Scientist: A methionine, with its flexible, sulfur-bearing side chain, sits on a helix of our target, a DUF1244 domain-containing protein.

The target sequence is: MNSNADPLGNLDDAQAAAAFRRLVRHLRHRHDAQNIELMGVAGFCRNCLADWIRDAGYPGDKETAREVIHGMPSAEWKATRQSPATEEQLARMAASVTKNAQE

The starting antibody Fv is: VH: QVQLKQSGAELMKPGASVKISCKATGYRLIYYPLEWVKQRPGHGLEWIGEIFDLFDDTNYNEKFKGKATLTADTSSNTAYMQLSSLTSEDSAVYYCARLGFYTPGTKASTSGPFWGQGTSVTVSS VL: DIQLTQSPASLSASVGETVTITCRASGNINGRLAWYQQKQGKSPQLLVYNANNLADGVPSRFSGSGSGTQYSLKINSLQPEDFGNYYCQHRYSRPYTFGGGTKLELK

Co-folded model of the target and the binder:
């Protein structure tokens, strides 16, 4: 896709940052949507967002970045919010993430 | 295409530690479990464990708990296995691999499996 | 942990023969069994996954079968490139253990 014509570039950094923070807070609120389910639907999840802020230059390590996204330590999120993935969820994720290879 | 490239051969003294790297290219390792396998002459293949970095999941064969430590660095797309307190029984070829598929009845539609080329570790007496 | 007992440990055969290698699990693995071939100095190569599905690029002379605790790999009309080591691995529960291996040698 030719990025020079992409209207996403019409957002300034402050608008993009505010929208991103709203997205993150919404995903925290909607903890009923499991990371494994998000992976199956869209090929990314909360932990991917932590990776993306590091890709963008956030200086924290992986654990610190995940804490930024979750609003709590990653171990606490895993213990209190995350359910074990089912066989069906894993299959959906496996199929979904093959589509990410085109990026 | 998808490749797993491991670090080179290691000659080690007993009691030391070694860290073997496994760099993935052609895919983001965060999205798939990466598994480690040991092969000694005469002992076949032994599953050491796996790391699924997306979910902070590590699973070890009980035989290798305390011996092997699995980590991953998603910024460099590289996984690591550290072997501690080396003895002659740790002399082996070690593979990293993306082996896939958990569910019966699912066709192998994802590319793979992919194996690294192996890393020889020799522990001298 | 589920253990896999693979037999025979070694097997001599001639080109053109049909051979069968078996893998017995200590508990039900619900068809989650893979077969690998490994030639000297090479990484293992997948032949069969989920008990009876042939991996891409594997010749049709290879086939897998079985259910529950009993599984087998059959190689019809052996070719020179088929000699080497064969391993089963289950993927039902962690740890994903391997069978002890079968060395297939030219008679």
């Amino acid at each position: 896709m030719n990025s020079n014509a992409d209207p996403l570039g019409n957002l300034d950094d402050a608008q993009a940052a505010a929208a991103f923070r709203r997205l993150v807070r919404h995903l925290r609120h909607r903890h009923d949507a499991q990371n494994i389910e998000l992976m199956g639907v869209a090929g990314f999840c909360r932990n991917c967002l932590a990776d993306w802020i590091r890709d963008a230059g956030y200086p924290g390590d992986k654990e610190t970045a995940r804490e930024v996204i979750h609003g709590m330590p990653s171990a606490e999120w895993k213990a209190t919010r995350q359910s074990p993935a089912t066989e069906e969820q894993l299959a959906r994720m496996a199929a979904s993430v093959t589509k990410n290879a085109q990026e | 295409q998808v490749q797993l490239k491991q670090s080179g051969a290691e000659l080690m003294k007993p009691g030391a530690s070694v860290k073997i790297s496994c760099k993935a290219t052609g895919y983001r390792l965060i999205y798939y479990p990466l598994e480690w396998v040991k092969q000694r002459p005469g002992h076949g293949l032994e599953w050491i464990g796996e790391i699924f970095d997306l979910f902070d999941d590590t699973n070890y064969n009980e035989k290798f708990k305390g011996k092997a430590t699995l980590t991953a660095d998603t910024s460099s797309n590289t996984a690591y296995m550290q072997l501690s307190s080396l003895t002659s029984e740790d002399s082996a070829v070690y593979y990293c691999a993306r082996l896939g598929f958990y569910t019966p009845g699912t066709k192998a539609s994802t590319s793979g499996p992919f194996w690294g080329q192996g890393t020889s570790v020799t522990v001298s007496s | 942990d589920i253990q896999l007992t693979q037999s025979p440990a070694s097997l001599s055969a001639s080109v053109g023969e049909t051979v069968t290698i078996t893998c017995r699990a200590s508990g039900n693995i619900n068809g989650r069994l893979a077969w690998y071939q490994q030639k000297q100095g090479k990484s293992p190569q997948l032949l069969v996954y989920n008990a009876n599905n042939l991996a891409d690029g594997v010749p049709s002379r290879f086939s897998g079968s079985g259910s529950g605790t009993q599984y087998s790999l059959k190689i019809n009309s052996l070719q020179p490139e088929d000699f080497g080591n064969y391993y089963c691995q289950h993927r039902y529960s962690r740890p994903y253990t391997f069978g002890g291996g079968t060395k297939l040698e030219l008679k």

Colleague: All structures and outcomes here are computed predictions, untested by experiment. H: and L: mark the binder's heavy and light chains, and unprefixed residues are the target's. Numbering runs sequentially along each chain.

Scientist: What happens to affinity when H:L54N and H:F55E enter CDR-H2?

Colleague: Predicted affinity falls, so the start remains the working design. Neither version has a reliable pose, so contacts cannot explain this, though losing hydrophobic side chains may matter.

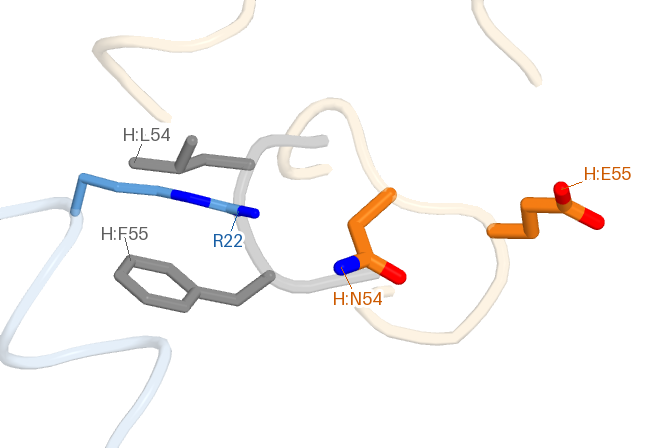
H:L54N and H:F55E near R22, with the old binder overlaid on the new pose, old side chains gray, new ones orange and target residues blue. Dashes in these pictures mark polar contacts in a single prediction; the text goes by what most predictions agree on, which may be fewer bonds.

Scientist: How does H:F101I, in CDR-H3, look for binding?

Colleague: Unremarkable, with modelled binding about unchanged. The antibody's placement stays uncertain with either a ring or a branched chain, and the swap is dropped.

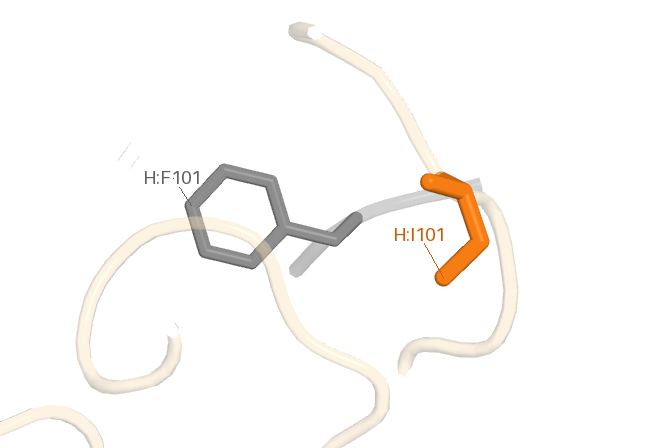
H:F101I, with no target residue close enough to draw.

Scientist: Does the H:A108V candidate retain less affinity than the working design?

Colleague: No, it is predicted to retain about the same. Enlarging this CDR-H3 side chain leaves the docking unresolved, and alanine stays.

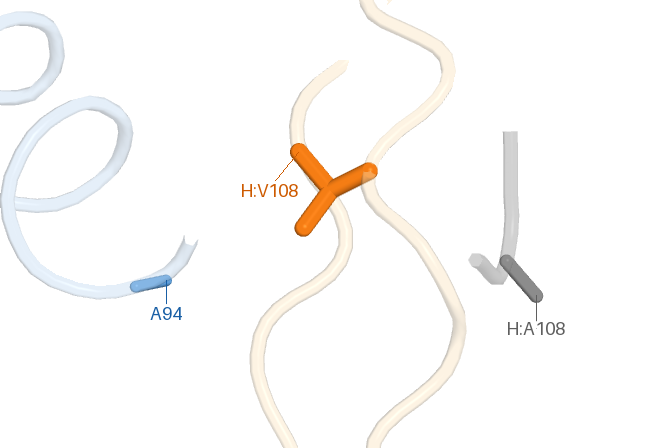
H:A108V near A94, with the old binder overlaid on the new pose.

Scientist: Does H:Y31F raise, lower or preserve binding?

Colleague: It raises predicted binding and enters the working design. A credible pose now appears, with this CDR-H1 ring nestled against M39, C48, M93 and V97. Only a hydroxyl is removed, which suggests that this greasy, sulfur-rich patch disfavors a polar tip.

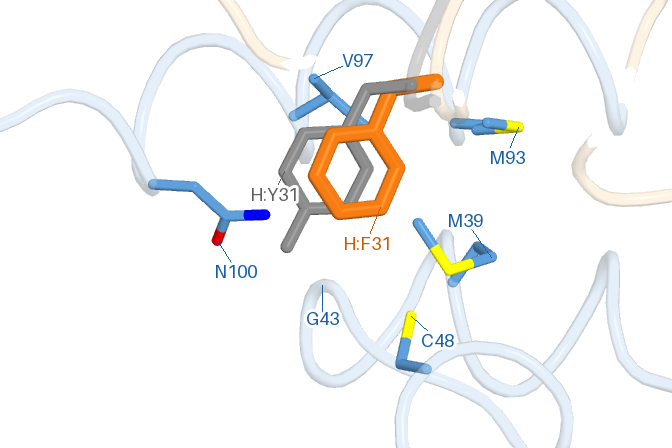
H:Y31F among M39, C48, M93 and V97.

Scientist: Should H:Y32G, H:D56L and H:F101L together keep, gain or lose binding?

Colleague: They are expected to lose a great deal, and are discarded. Beforehand, H:Y32 touches V97 and H:F101 touches L90 and A94, while H:D56 has a salt bridge to R66, a hydrogen bond to S74 and a backbone hydrogen bond with K78. Afterward, no dependable pose remains. Lost packing and lost charge could both contribute.

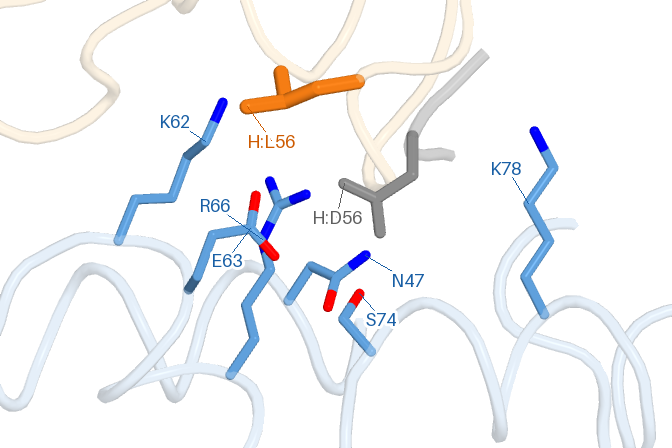
H:D56L near R66, S74 and K78, with the variant overlaid on the earlier pose.

Scientist: In which direction do H:Y32Q and H:F101L push binding?

Colleague: Downward in the prediction, so neither stays. The rings that meet V97, L90 and A94 are gone, and the pose becomes uncertain. This helix may favor aromatic partners, but the two effects cannot be separated.

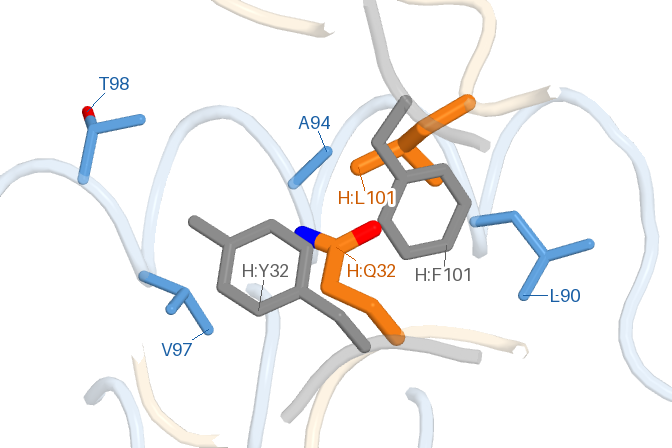
H:Y32Q and H:F101L beside L90, A94, V97 and T98.

Scientist: What happens to affinity with H:T103Y?

Colleague: Computed affinity holds about steady, and the swap is set aside. The CDR-H3 threonine has no lasting contact, whereas tyrosine reaches A91. Meanwhile H:F101 loses A94, perhaps cancelling the benefit.

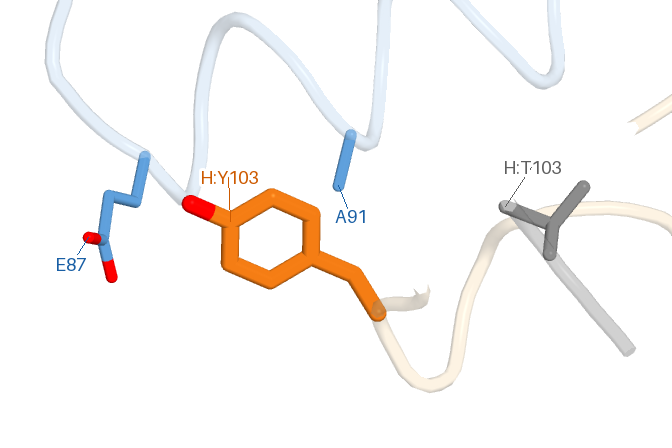
H:T103Y near E87 and A91, with the old binder overlaid on the new pose.

Scientist: How does H:L54P look for binding?

Colleague: Very poor; modelled binding deteriorates sharply, so leucine stays. It rests against M39, C45 and M93 and shares a backbone hydrogen bond with N47, while proline yields no trustworthy pose. Proline restricts the backbone and lacks an amide hydrogen, which probably disrupts this part of CDR-H2.

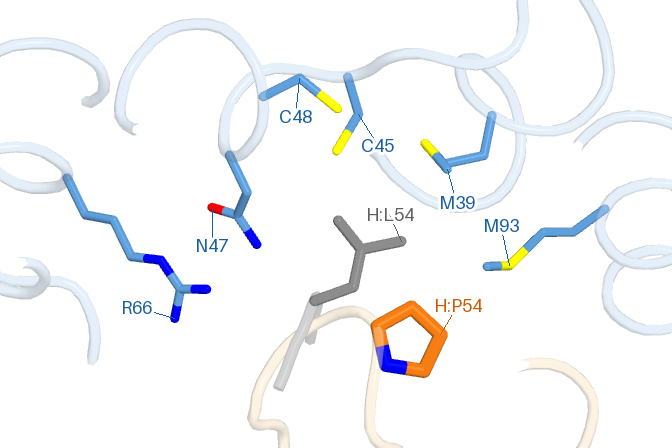
H:L54P beside M39, C45, N47 and M93.

Scientist: Does the H:F31I candidate retain less affinity than the working design?

Colleague: Yes, far less by prediction, so phenylalanine stays. Without its ring against M39, C48, M93 and V97, the docking is no longer clear. Since tyrosine also fares worse, the patch seems to want a side chain both flat and nonpolar.

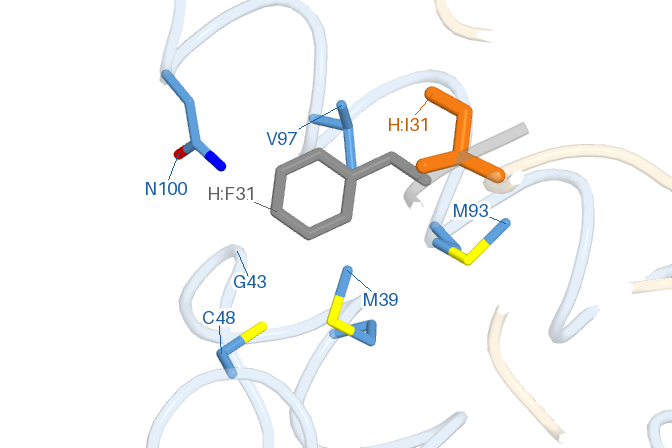
H:F31I among M39, C48, M93 and V97.

Scientist: Tell me whether H:L54I raises, lowers or preserves binding.

Colleague: It raises computed binding and is carried forward. Isoleucine keeps C45 and the backbone bond with N47, trading M39 and M93 for packing against N47. Elsewhere, H:F52 gains L90 and H:D56 loses its bond to S74. Branching nearer the backbone may seat the loop better, without proline's constraints.

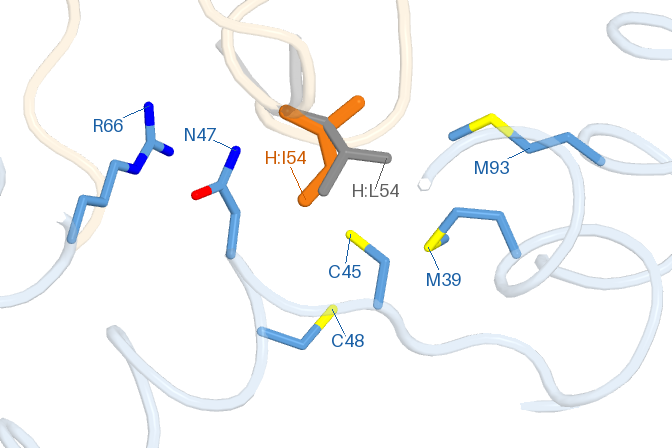
H:L54I beside M39, C45, N47 and M93.

Scientist: Is H:T110A expected to keep, gain or lose binding?

Colleague: Expected to keep it. Neither residue settles against the target from this CDR-H3 position, and the working design stands.

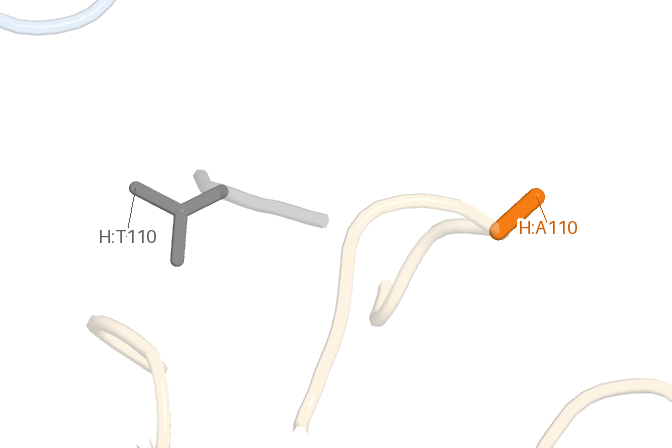
H:T110A, with the old binder overlaid on the new pose and no target residue near enough to draw.

Scientist: Which way do H:T103Y, H:A108V and L:R91Q push binding?

Colleague: Upward in the prediction, and all are adopted. None of the old residues has a stable target contact. Now H:Y103 lies against E87, L90 and A91, and both H:V108 and the unchanged H:T106 reach A91. L:Q91, in CDR-L3, still makes no lasting contact. Broader coverage of the helix may help, but no single swap earns the credit: each heavy-chain change is neutral alone in an earlier background.

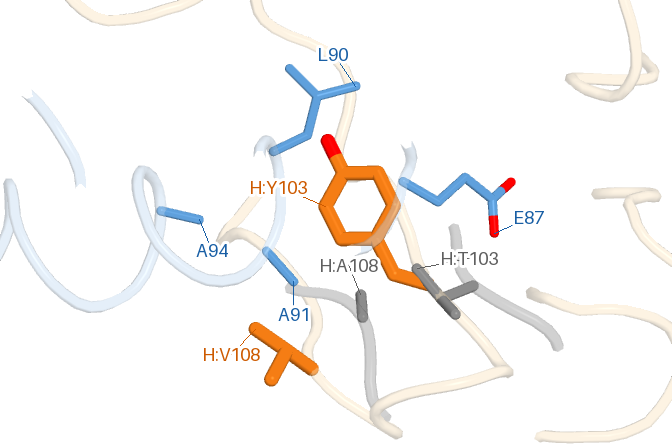
H:T103Y and H:A108V beside E87, L90, A91 and A94.

Scientist: What happens to affinity when H:G112A is introduced?

Colleague: Modelled affinity falls, so glycine stays. Neither residue holds on to the target, but H:T106 loses A91. Glycine may allow a CDR-H3 shape that an added methyl group hinders.

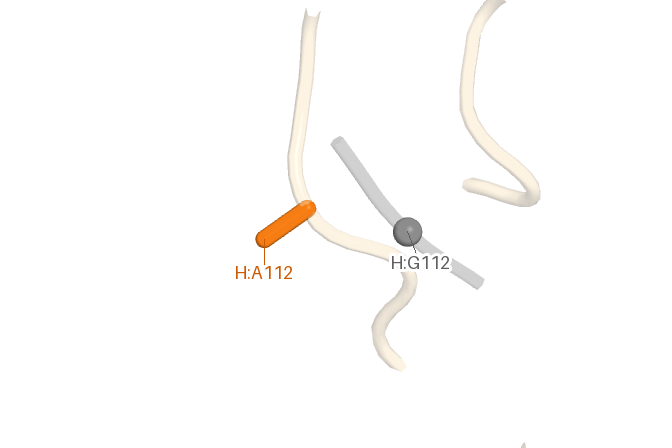
H:G112A, with no target residue close enough to draw.

Scientist: How do H:F52W, H:F55W and H:D57Q look together?

Colleague: Very poor; predicted binding drops steeply, and the candidate is discarded. In the working design, H:F52 touches M93, H:D57 pairs with K78, and H:F55 fits against N35, I36, M39 and M93, with a backbone hydrogen bond to Q82. The candidate cannot be placed reliably. Oversized rings, the missing charge or both could be responsible.

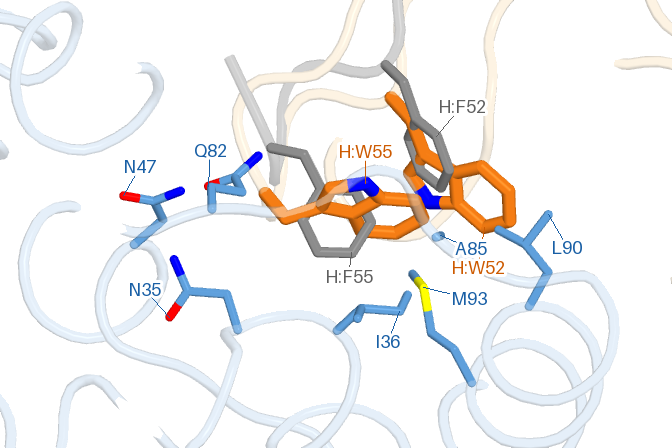
H:F52W and H:F55W near N35, I36, Q82 and M93.

Scientist: Does the H:D53N candidate retain less affinity?

Colleague: Yes, it is computed to retain less, so aspartate stays. Its salt bridges to K62 and R66 give way to a hydrogen bond with K62, while the backbone bond with R66 persists. H:I54 gains M39 and M93, and H:D73 pairs with the target's R54, apparently without compensating. Asparagine is similar in size, so charge is probably what matters.

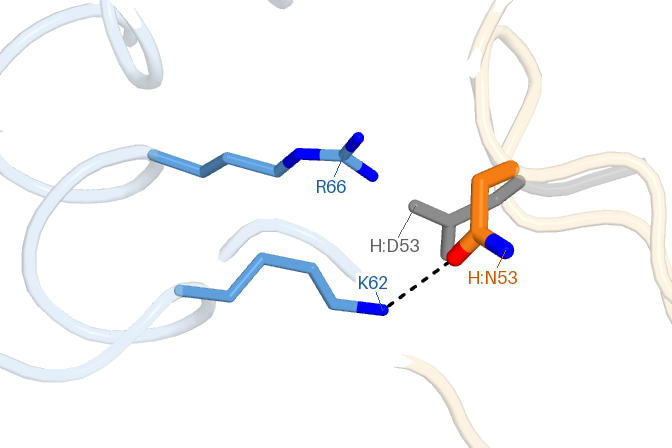
H:D53N beside K62 and R66.

Scientist: Do H:I30K and H:G100N raise, lower or preserve binding?

Colleague: They raise predicted binding, and both join the working design. In CDR-H1, isoleucine only grazes D51 and R66, whereas lysine forms a salt bridge with D51. The CDR-H3 position has no persistent contact before or after. The new charge pair is a plausible cause, though its effect is not isolated.

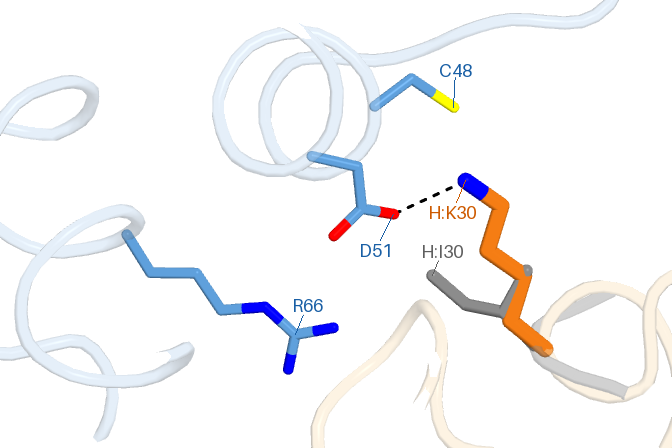
H:I30K near C48, D51 and R66.

Scientist: Would H:S111V with L:N30D keep, gain or lose binding?

Colleague: The pair is expected to keep it, and is not adopted. These CDR-H3 and CDR-L1 positions engage the target steadily in neither version, which may explain the indifference.

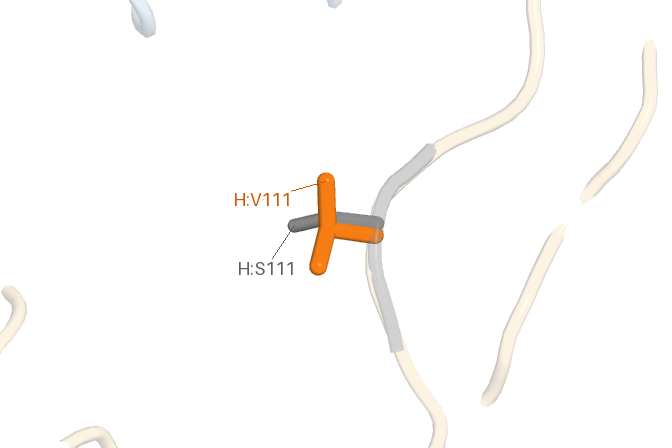
H:S111V, with no target residue close enough to draw.

Scientist: Which design is best overall?

Colleague: The one carrying H:I30K, H:Y31F, H:L54I, H:G100N, H:T103Y, H:A108V and L:R91Q. It is predicted to bind far better than the start, with moderate confidence in its interface.

Its sequence is: VH: QVQLKQSGAELMKPGASVKISCKATGYRLKFYPLEWVKQRPGHGLEWIGEIFDIFDDTNYNEKFKGKATLTADTSSNTAYMQLSSLTSEDSAVYYCARLNFYYPGTKVSTSGPFWGQGTSVTVSS VL: DIQLTQSPASLSASVGETVTITCRASGNINGRLAWYQQKQGKSPQLLVYNANNLADGVPSRFSGSGSGTQYSLKINSLQPEDFGNYYCQHQYSRPYTFGGGTKLELK

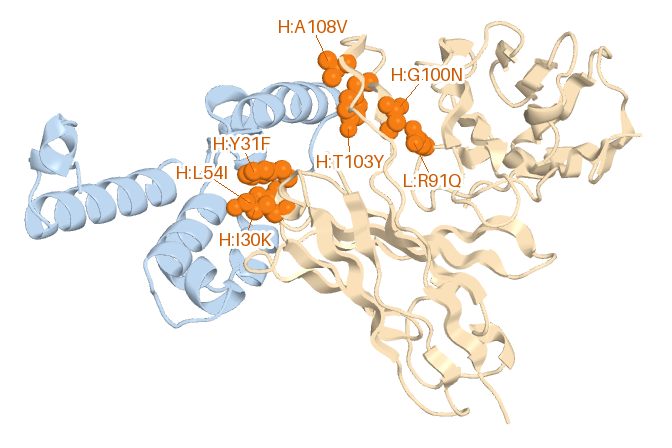
The whole final complex, with the target pale blue, the binder pale orange and side chains that differ from the start as orange spheres.

Scientist: So what does this target want from a binder?

Colleague: The predictions favor a hydrophobic center bordered by matching charges, supplied mostly by the heavy chain. At the center, they favor phenylalanine at H:31 against M39, C48, M93 and V97, and isoleucine at H:54 against C45 and N47. The rings of H:Y32, H:F52 and H:F55 extend that packing, while H:Y103, H:T106 and H:V108 cover the helix around A91.

At the border, they favor aspartates at H:53, H:56 and H:57 facing K62, R66 and K78, although only H:53 is probed alone and H:D56 also lies near the like-charged E63. Positive side chains suit the acidic spots, with H:K30 meeting D51 and L:R32 meeting E87.

They disfavor a hydroxyl or loss of the ring at H:31, proline at H:54, a neutral amide at H:53 and alanine in place of H:G112. On the weaker evidence of combined swaps, they also argue against enlarging the CDR-H2 rings, removing that loop's other acids, or stripping the rings from H:32 and H:101 together.